# Fitting a minibinder to prefoldin subunit 1

A tyrosine on an exposed strand of Chlorellaceae prefoldin subunit 1 offered a binder both a backbone to pair with and a ring to lean against. The starting minibinder, 66 residues long, laid its own third strand alongside it and reached toward the neighboring helices.

Target sequence: MAEEEKRQIARTLKQEYDEKQARLRNLEQQKRAVEASLRRAAFTAAQLDEMPEDVRTYRAVGKAYFLQPKSAIMGHLEEAVRGSDGELKKLSSSREALAKAADSLRGELTEVVASLRRG

Starting binder: DDAIVLEVETPSGRRVTIKVLPDNGDLIVVAQFPENDDDEDEEEIDEVVAAAIRVARAILEERRRQ

This is the structural model for those sequences.
Amino acid sequence: MAEEEKRQIARTLKQEYDEKQARLRNLEQQKRAVEASLRRAAFTAAQLDEMPEDVRTYRAVGKAYFLQPKSAIMGHLEEAVRGSDGELKKLSSSREALAKAADSLRGELTEVVASLRRG
Amino acid sequence: DDAIVLEVETPSGRRVTIKVLPDNGDLIVVAQFPENDDDEDEEEIDEVVAAAIRVARAILEERRRQ
């Protein structure tokens, strides 16, 4: 009875641990996407910076496109970078918290398994 | 080099370089002409740009499948 109760606790801890690990993988994927977006924004800004201020530039959004001055596009890119930096901070905080929770679950699972072996 | 570069000849015979740059899932399009002239046909320019955007989107979509 006590042994079967411990086995149920172990199964529950394992399930919770696996769920947190899956969420960690998703967070890492999101972080890599945001980092790639930042890299591309820097590339676009560098390309535009080498061109004349009066070059003909457009933004294509969905099926629409419209003329917009180079300076406005540079401002738009700067705002996108700031938003991405904020998102990366949030993702890093979430990853750290989730990793600590997963590590705690691993420790609990290890102790329950060790208790079963002693018993 | 993440830019898509298209070289297009307008119906009037002008060579236009269209550069398409990434912007968080949207696109930034730069049209570079060998000569800037106030009497250029704006409708011709808009048609070239629209066509270039369609081609660039098709290229990007094909790359995402690979």

Every structure and binding effect described here was computed, not measured. Each set of substitutions was made in the best binder so far, called the working design.

## Design 1

Leu21Tyr + Asp23Leu + Asn36Gly had a positive predicted effect. On the binder's second strand, Tyr21 kept the contacts with target Thr44 and Gln47 but exchanged Leu48 for Phe43. Leu23 gave up aspartate's hydrogen bond to target His76 and settled against Ala41 and Leu77, a patch that plausibly suits a nonpolar side chain.

Loop position 36 had no steady contact either way. Elsewhere, binder Asp26 gained a salt bridge to target Arg59. No single substitution could be credited, and all three entered the working design.

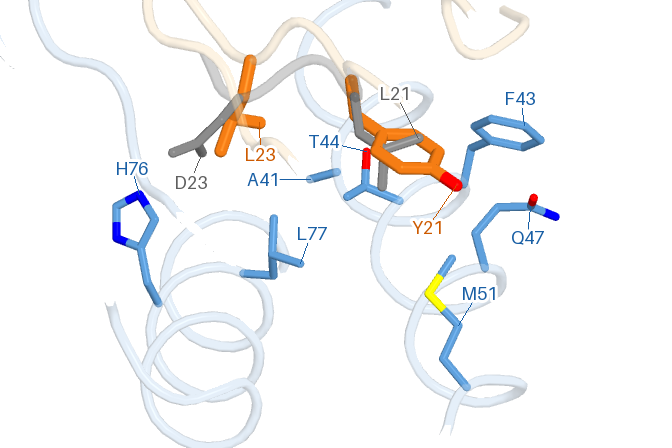
Leu21Tyr and Asp23Leu, with old side chains gray, new ones orange, and target residues including Ala41, Phe43 and Leu77 blue. Dashes in these pictures mark polar contacts in a single prediction; the text follows the consensus of the predictions, so the two can differ.

## Design 2

For Asp2Ser + Val29Leu + Ile45Ala, the predicted effect was neutral, and the working design stood. Like valine, Leu29 paired with the backbone of target Tyr58 and rested against that residue. Shortening helix residue 45 loosened its contact with target Arg56, while position 2 remained peripheral.

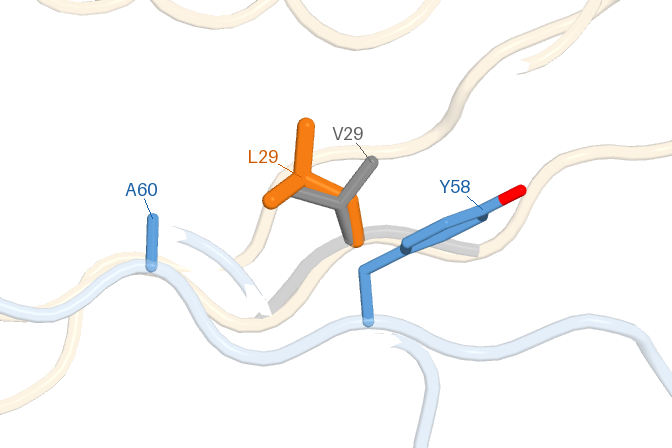
Val29Leu beside target Tyr58 and Ala60.

## Design 3

Ala3Ser + Tyr21Phe + Leu23Phe was predicted to be neutral and was not kept. Phe21 touched the same residues as tyrosine, suggesting that the hydroxyl mattered little. The bulkier Phe23 left target Ala41 and lay against Arg59, His76, Leu77 and Ala80. Position 3 still only grazed target Phe43.

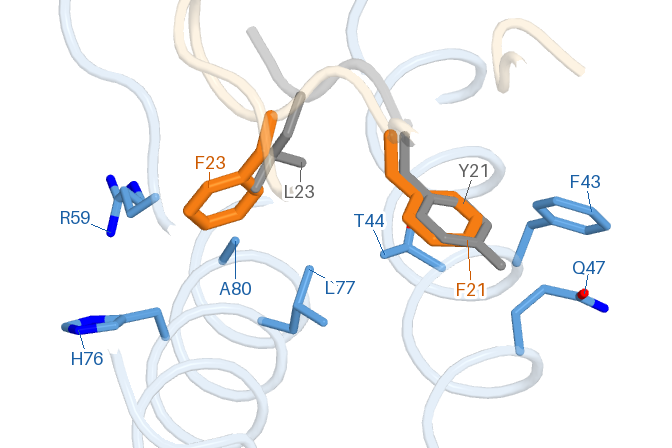
Tyr21Phe and Leu23Phe among target Phe43, Gln47, His76 and Leu77.

## Design 4

The predicted effect of Asn24Lys + Ile28Ala was strongly negative, so both were discarded. Loop residue 24 lost its hydrogen bond to target Ser37. On the third strand, Ala28 still reached target Ile73 but no longer Thr44 or Arg59. A packing gap, a positive charge near target arginines, or both could explain the drop.

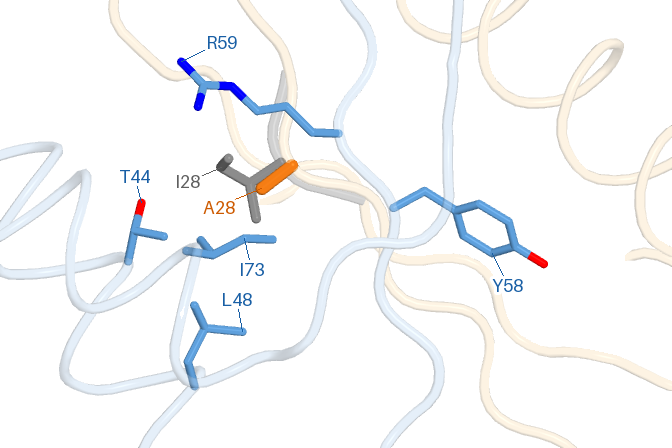
Ile28Ala with target Thr44, Arg59 and Ile73.

## Design 5

Tyr21Trp + Val49Pro had a large negative predicted effect and was dropped. Binder Tyr21 had lain against a target helix, and Val49 against target Tyr58 and Tyr65, but the new complex could not be modelled reliably. Proline may have disrupted the binder's helix, although tryptophan's bulk could also have contributed.

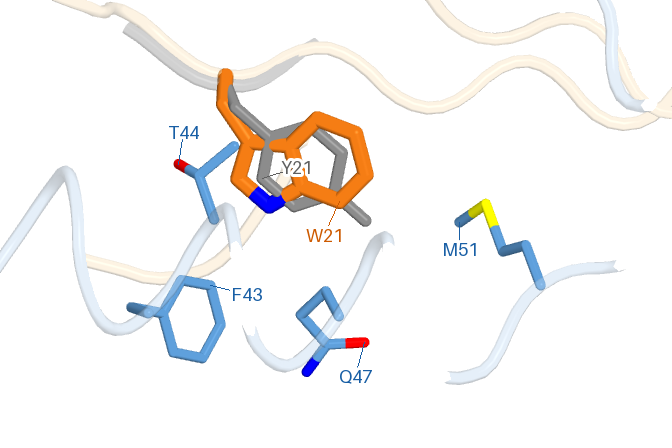
Tyr21Trp with target Phe43, Thr44, Gln47 and Met51.

## Design 6

With Asp26Ser + Ile28Thr, the predicted effect was neutral, leaving the working design unchanged. Ser26 lost the salt bridge to target Arg59, while Thr28 held on to target Thr44 and Ile73. Threonine branches at its beta carbon, as isoleucine does, which may have preserved the strand's fit.

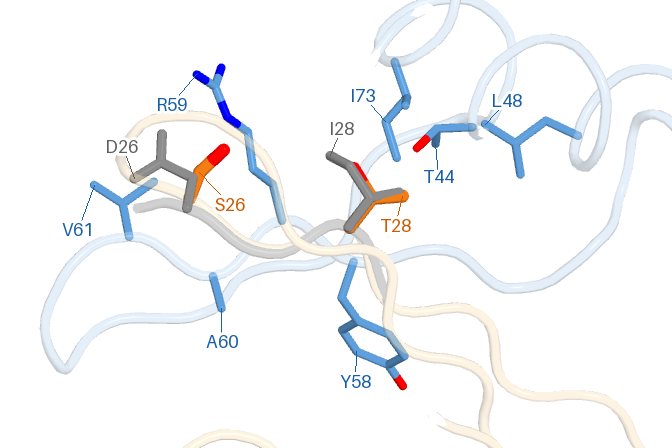
Asp26Ser and Ile28Thr near target Thr44, Arg59, Val61 and Ile73.

## Design 7

Asn24Asp + Asp26Glu gave a positive predicted effect. Asp24 kept the hydrogen bond to target Ser37 and added a salt bridge to Arg40. The longer Glu26 retained the bridge to target Arg59 and traded contact with Val61 for packing and a hydrogen bond with His76. Well-placed acids probably suited this basic surface, though their separate contributions were untested. This became the working design.

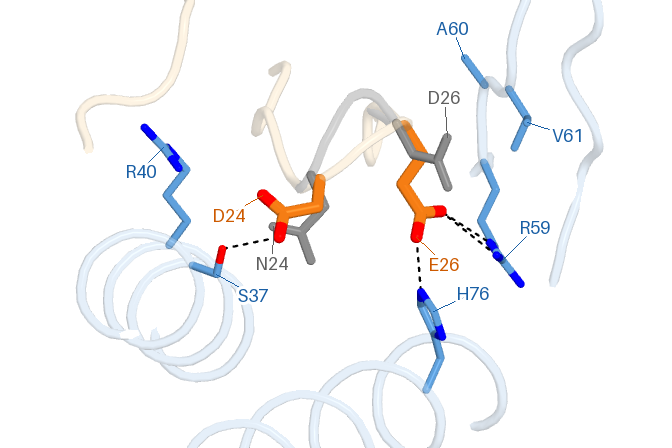
Asn24Asp and Asp26Glu with target Ser37, Arg40, Arg59 and His76.

## Design 8

The prediction for Asp1Ser + Glu42Pro + Ala50Gly was neutral, and none was adopted. Ser1 swapped a salt bridge to target Arg39 for contact with Phe43. In the binder's helix, Pro42 lost the bridge to target Arg56, and Gly50 scarcely reached target Tyr65. Exposed salt bridges often contribute little because water competes for the charges, which may have applied here.

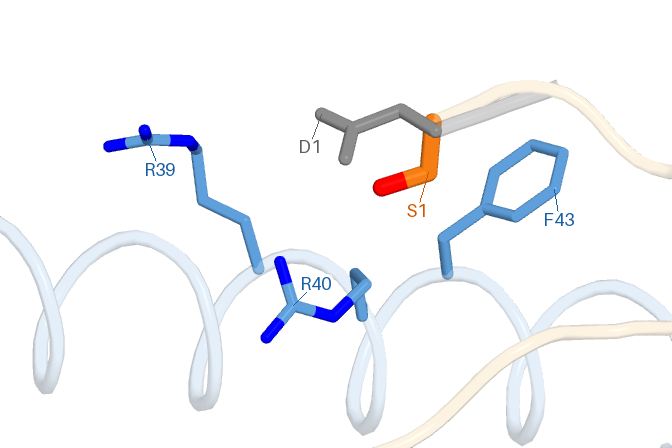
Asp1Ser near target Arg39, Arg40 and Phe43.

## Design 9

Glu35Pro + Glu42Pro + Ala50Gly also had a neutral predicted effect and was set aside. Positions 42 and 50 again drew back from target Arg56 and Tyr65, and loop position 35 had no lasting contact before or after. Other binder residues still covered both target side chains, perhaps cushioning the losses.

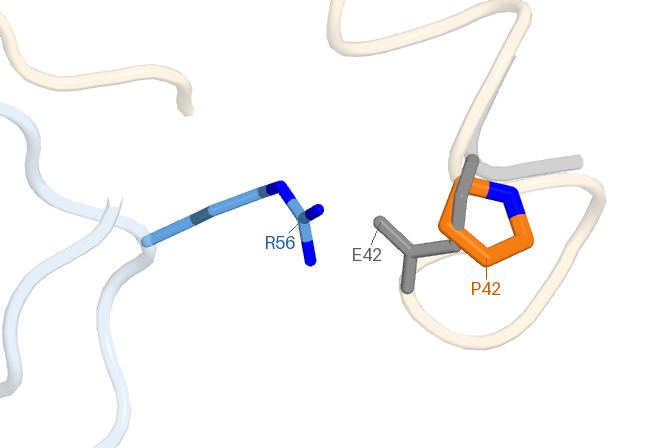
Glu42Pro beside target Arg56.

## Design 10

Ala3Leu + Pro34Lys + Arg64Ala came out neutral in the prediction and was not retained. Despite its size, Leu3 only brushed target Phe43 and Gln47. Binder positions 34 and 64 had no stable contacts to lose and gained none.

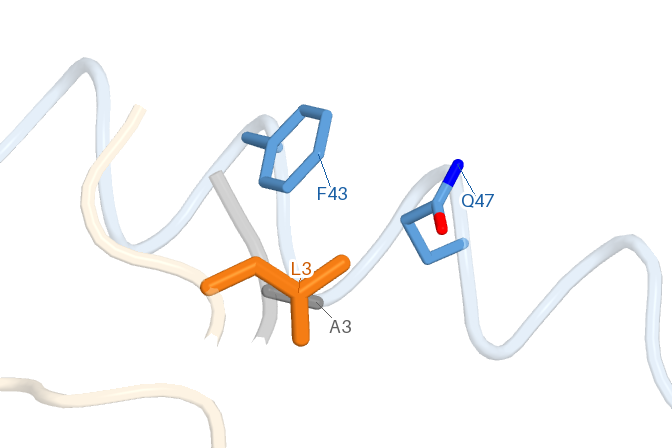
Ala3Leu near target Phe43 and Gln47.

## Design 11

Combining Asp1Ser + Gln32Leu had essentially no predicted effect, so the working design stayed. The salt bridge to target Arg39 again appeared dispensable. Like glutamine, strand residue Leu32 merely skimmed target Met51 and Val55, probably burying little of its nonpolar surface.

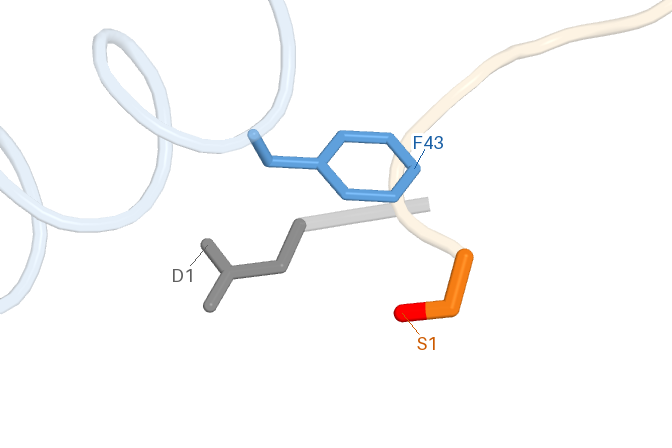
Asp1Ser near target Phe43, with the old binder superimposed on the new pose.

## Design 12

Leu27Lys + Glu35Pro + Arg54Ala had a negative predicted effect and was rejected. Lys27 preserved the backbone pairing with target Ala60, and positions 35 and 54 still lacked steady contacts. However, binder Asp46 lost its hydrogen bonds to target Tyr58 and Tyr65. Glu35Pro had been tolerated in design 9, pointing toward the other substitutions, but their own contacts did not explain the result.

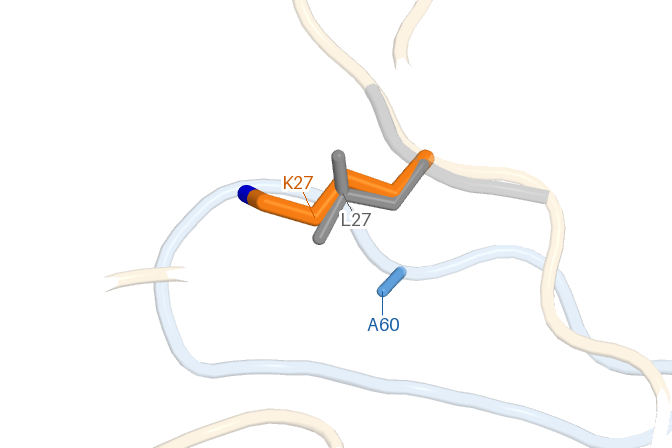
Leu27Lys beside target Ala60.

## Design 13

For Glu26Ser + Ile28Leu, the predicted effect was sharply negative, and neither was kept. Ser26 lost glutamate's bonds to target Arg59 and His76. Leu28 kept target Ile73 but shifted from Thr44 to Thr57, while binder Leu23 slipped off target Arg40 and Ala41.

Serine at 26 had been tolerated in design 6, so leucine's different branching may have hurt. Here, though, serine replaced a better-connected glutamate, leaving the cause uncertain.

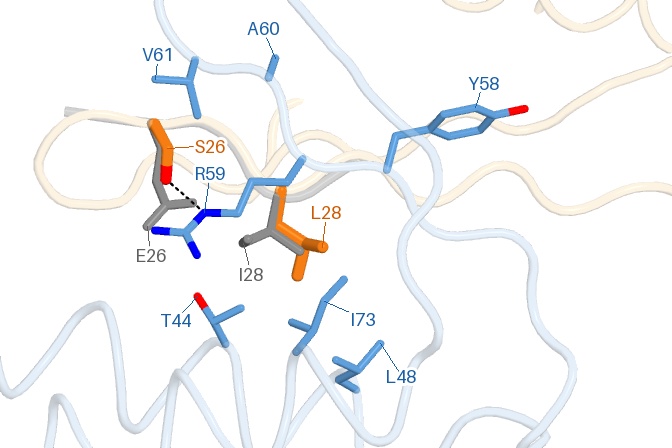
Glu26Ser and Ile28Leu with target Thr44, Arg59, Val61 and Ile73.

## Design 14

Asp24Gln + Leu27Phe + Arg57Lys produced a negative predicted effect and went no further. Gln24 still hydrogen-bonded to target Ser37 but lacked the charge to bridge to Arg40. Phe27 kept its backbone pairing with target Ala60 and added packing there, and helix residue Lys57 preserved the bond to target Gly62's backbone. The lost charge was a plausible cause, although it was not tested alone.

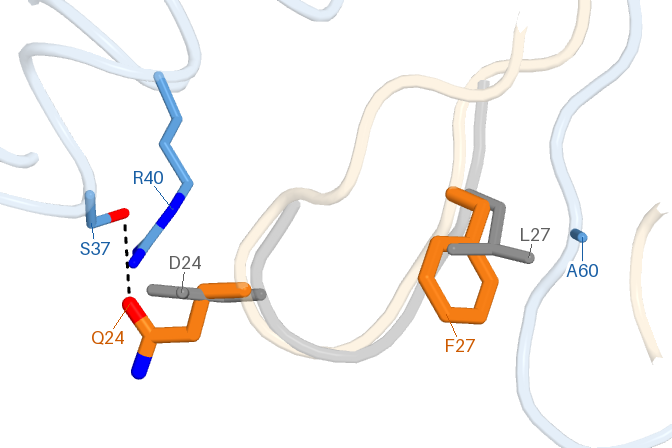
Asp24Gln and Leu27Phe with target Ser37, Arg40 and Ala60.

## Design 15

The predicted effect of Asp1Ser + Pro11Glu was neutral, and the working design held. Once more, losing the terminal salt bridge to target Arg39 carried no evident cost. Neither residue at loop position 11 engaged the target steadily.

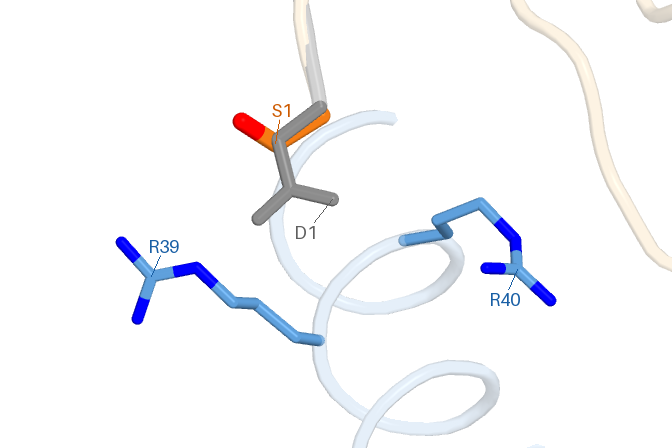
Asp1Ser beside target Arg39 and Arg40.

## Design 16

Val29Phe + Val30Asn had a strongly negative predicted effect and was discarded. Binder Val29 had paired with target Tyr58, while Val30 had nestled against target Met51, Val55 and Thr57. No trustworthy bound arrangement emerged for the variant. A polar amide may have been unwelcome in that largely nonpolar patch, or phenylalanine may have crowded the paired strands.

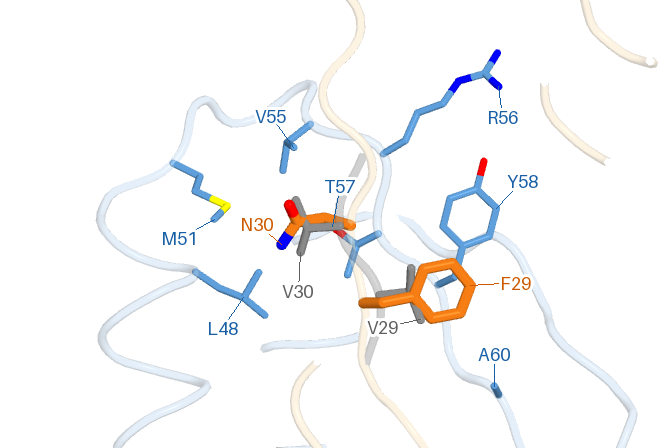
Val29Phe and Val30Asn with target Met51, Val55, Thr57 and Tyr58.

## Design 17

Val8Met + Ile18Val was neutral in its predicted effect and was not adopted. These positions, on the binder's first and second strands, stayed hydrophobic and made no persistent target contact in either form.

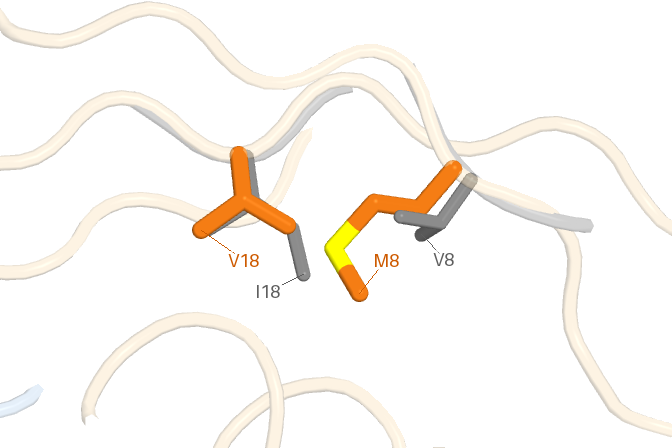
Val8Met and Ile18Val, with no target residue close enough to draw.

## What this target wants from a binder

Design 7 was the best overall, with a large positive predicted effect relative to the start. It carried Leu21Tyr + Asp23Leu + Asn24Asp + Asp26Glu + Asn36Gly, and its interface was modelled with confidence.

Final binder: DDAIVLEVETPSGRRVTIKVYPLDGELIVVAQFPEGDDDEDEEEIDEVVAAAIRVARAILEERRRQ

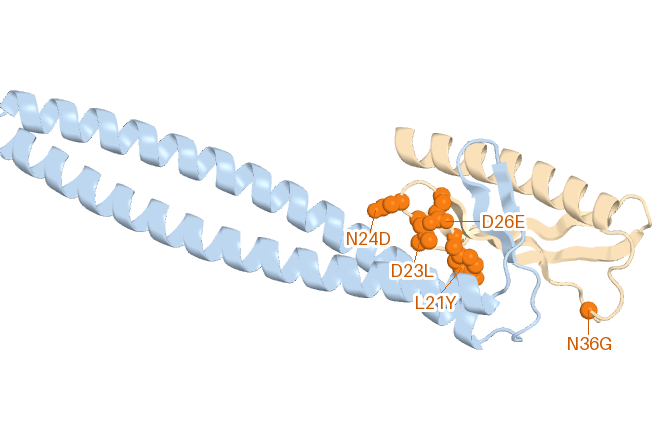
The final complex, with the target pale blue, the binder pale orange and side chains that differ from the start as orange spheres.

The predictions favored a binder strand whose positions 27, 29 and 31 paired with the backbone of target Ala60, Tyr58 and Arg56. Suitable side chains were leucine at 27, beta-branched isoleucine or threonine at 28, valine or leucine at 29, and valine at 30. Alongside, binder helix residues Ile45, Val49 and Ile53 supplied nonpolar packing across target Arg56, Tyr58, Ala60 and Tyr65.

Toward the target's helices, the predictions favored tyrosine or phenylalanine at binder position 21 and a hydrophobic residue at 23. They also favored acids at 24 and 26, within reach of target Arg40 and Arg59.

They disfavored combinations that removed those acids, put alanine or leucine at 28, or placed lysine or phenylalanine at 27. Tryptophan at 21 with proline at 49, and phenylalanine at 29 with asparagine at 30, also fared poorly. Because substitutions came in groups, these cautions apply most firmly to the combinations tried.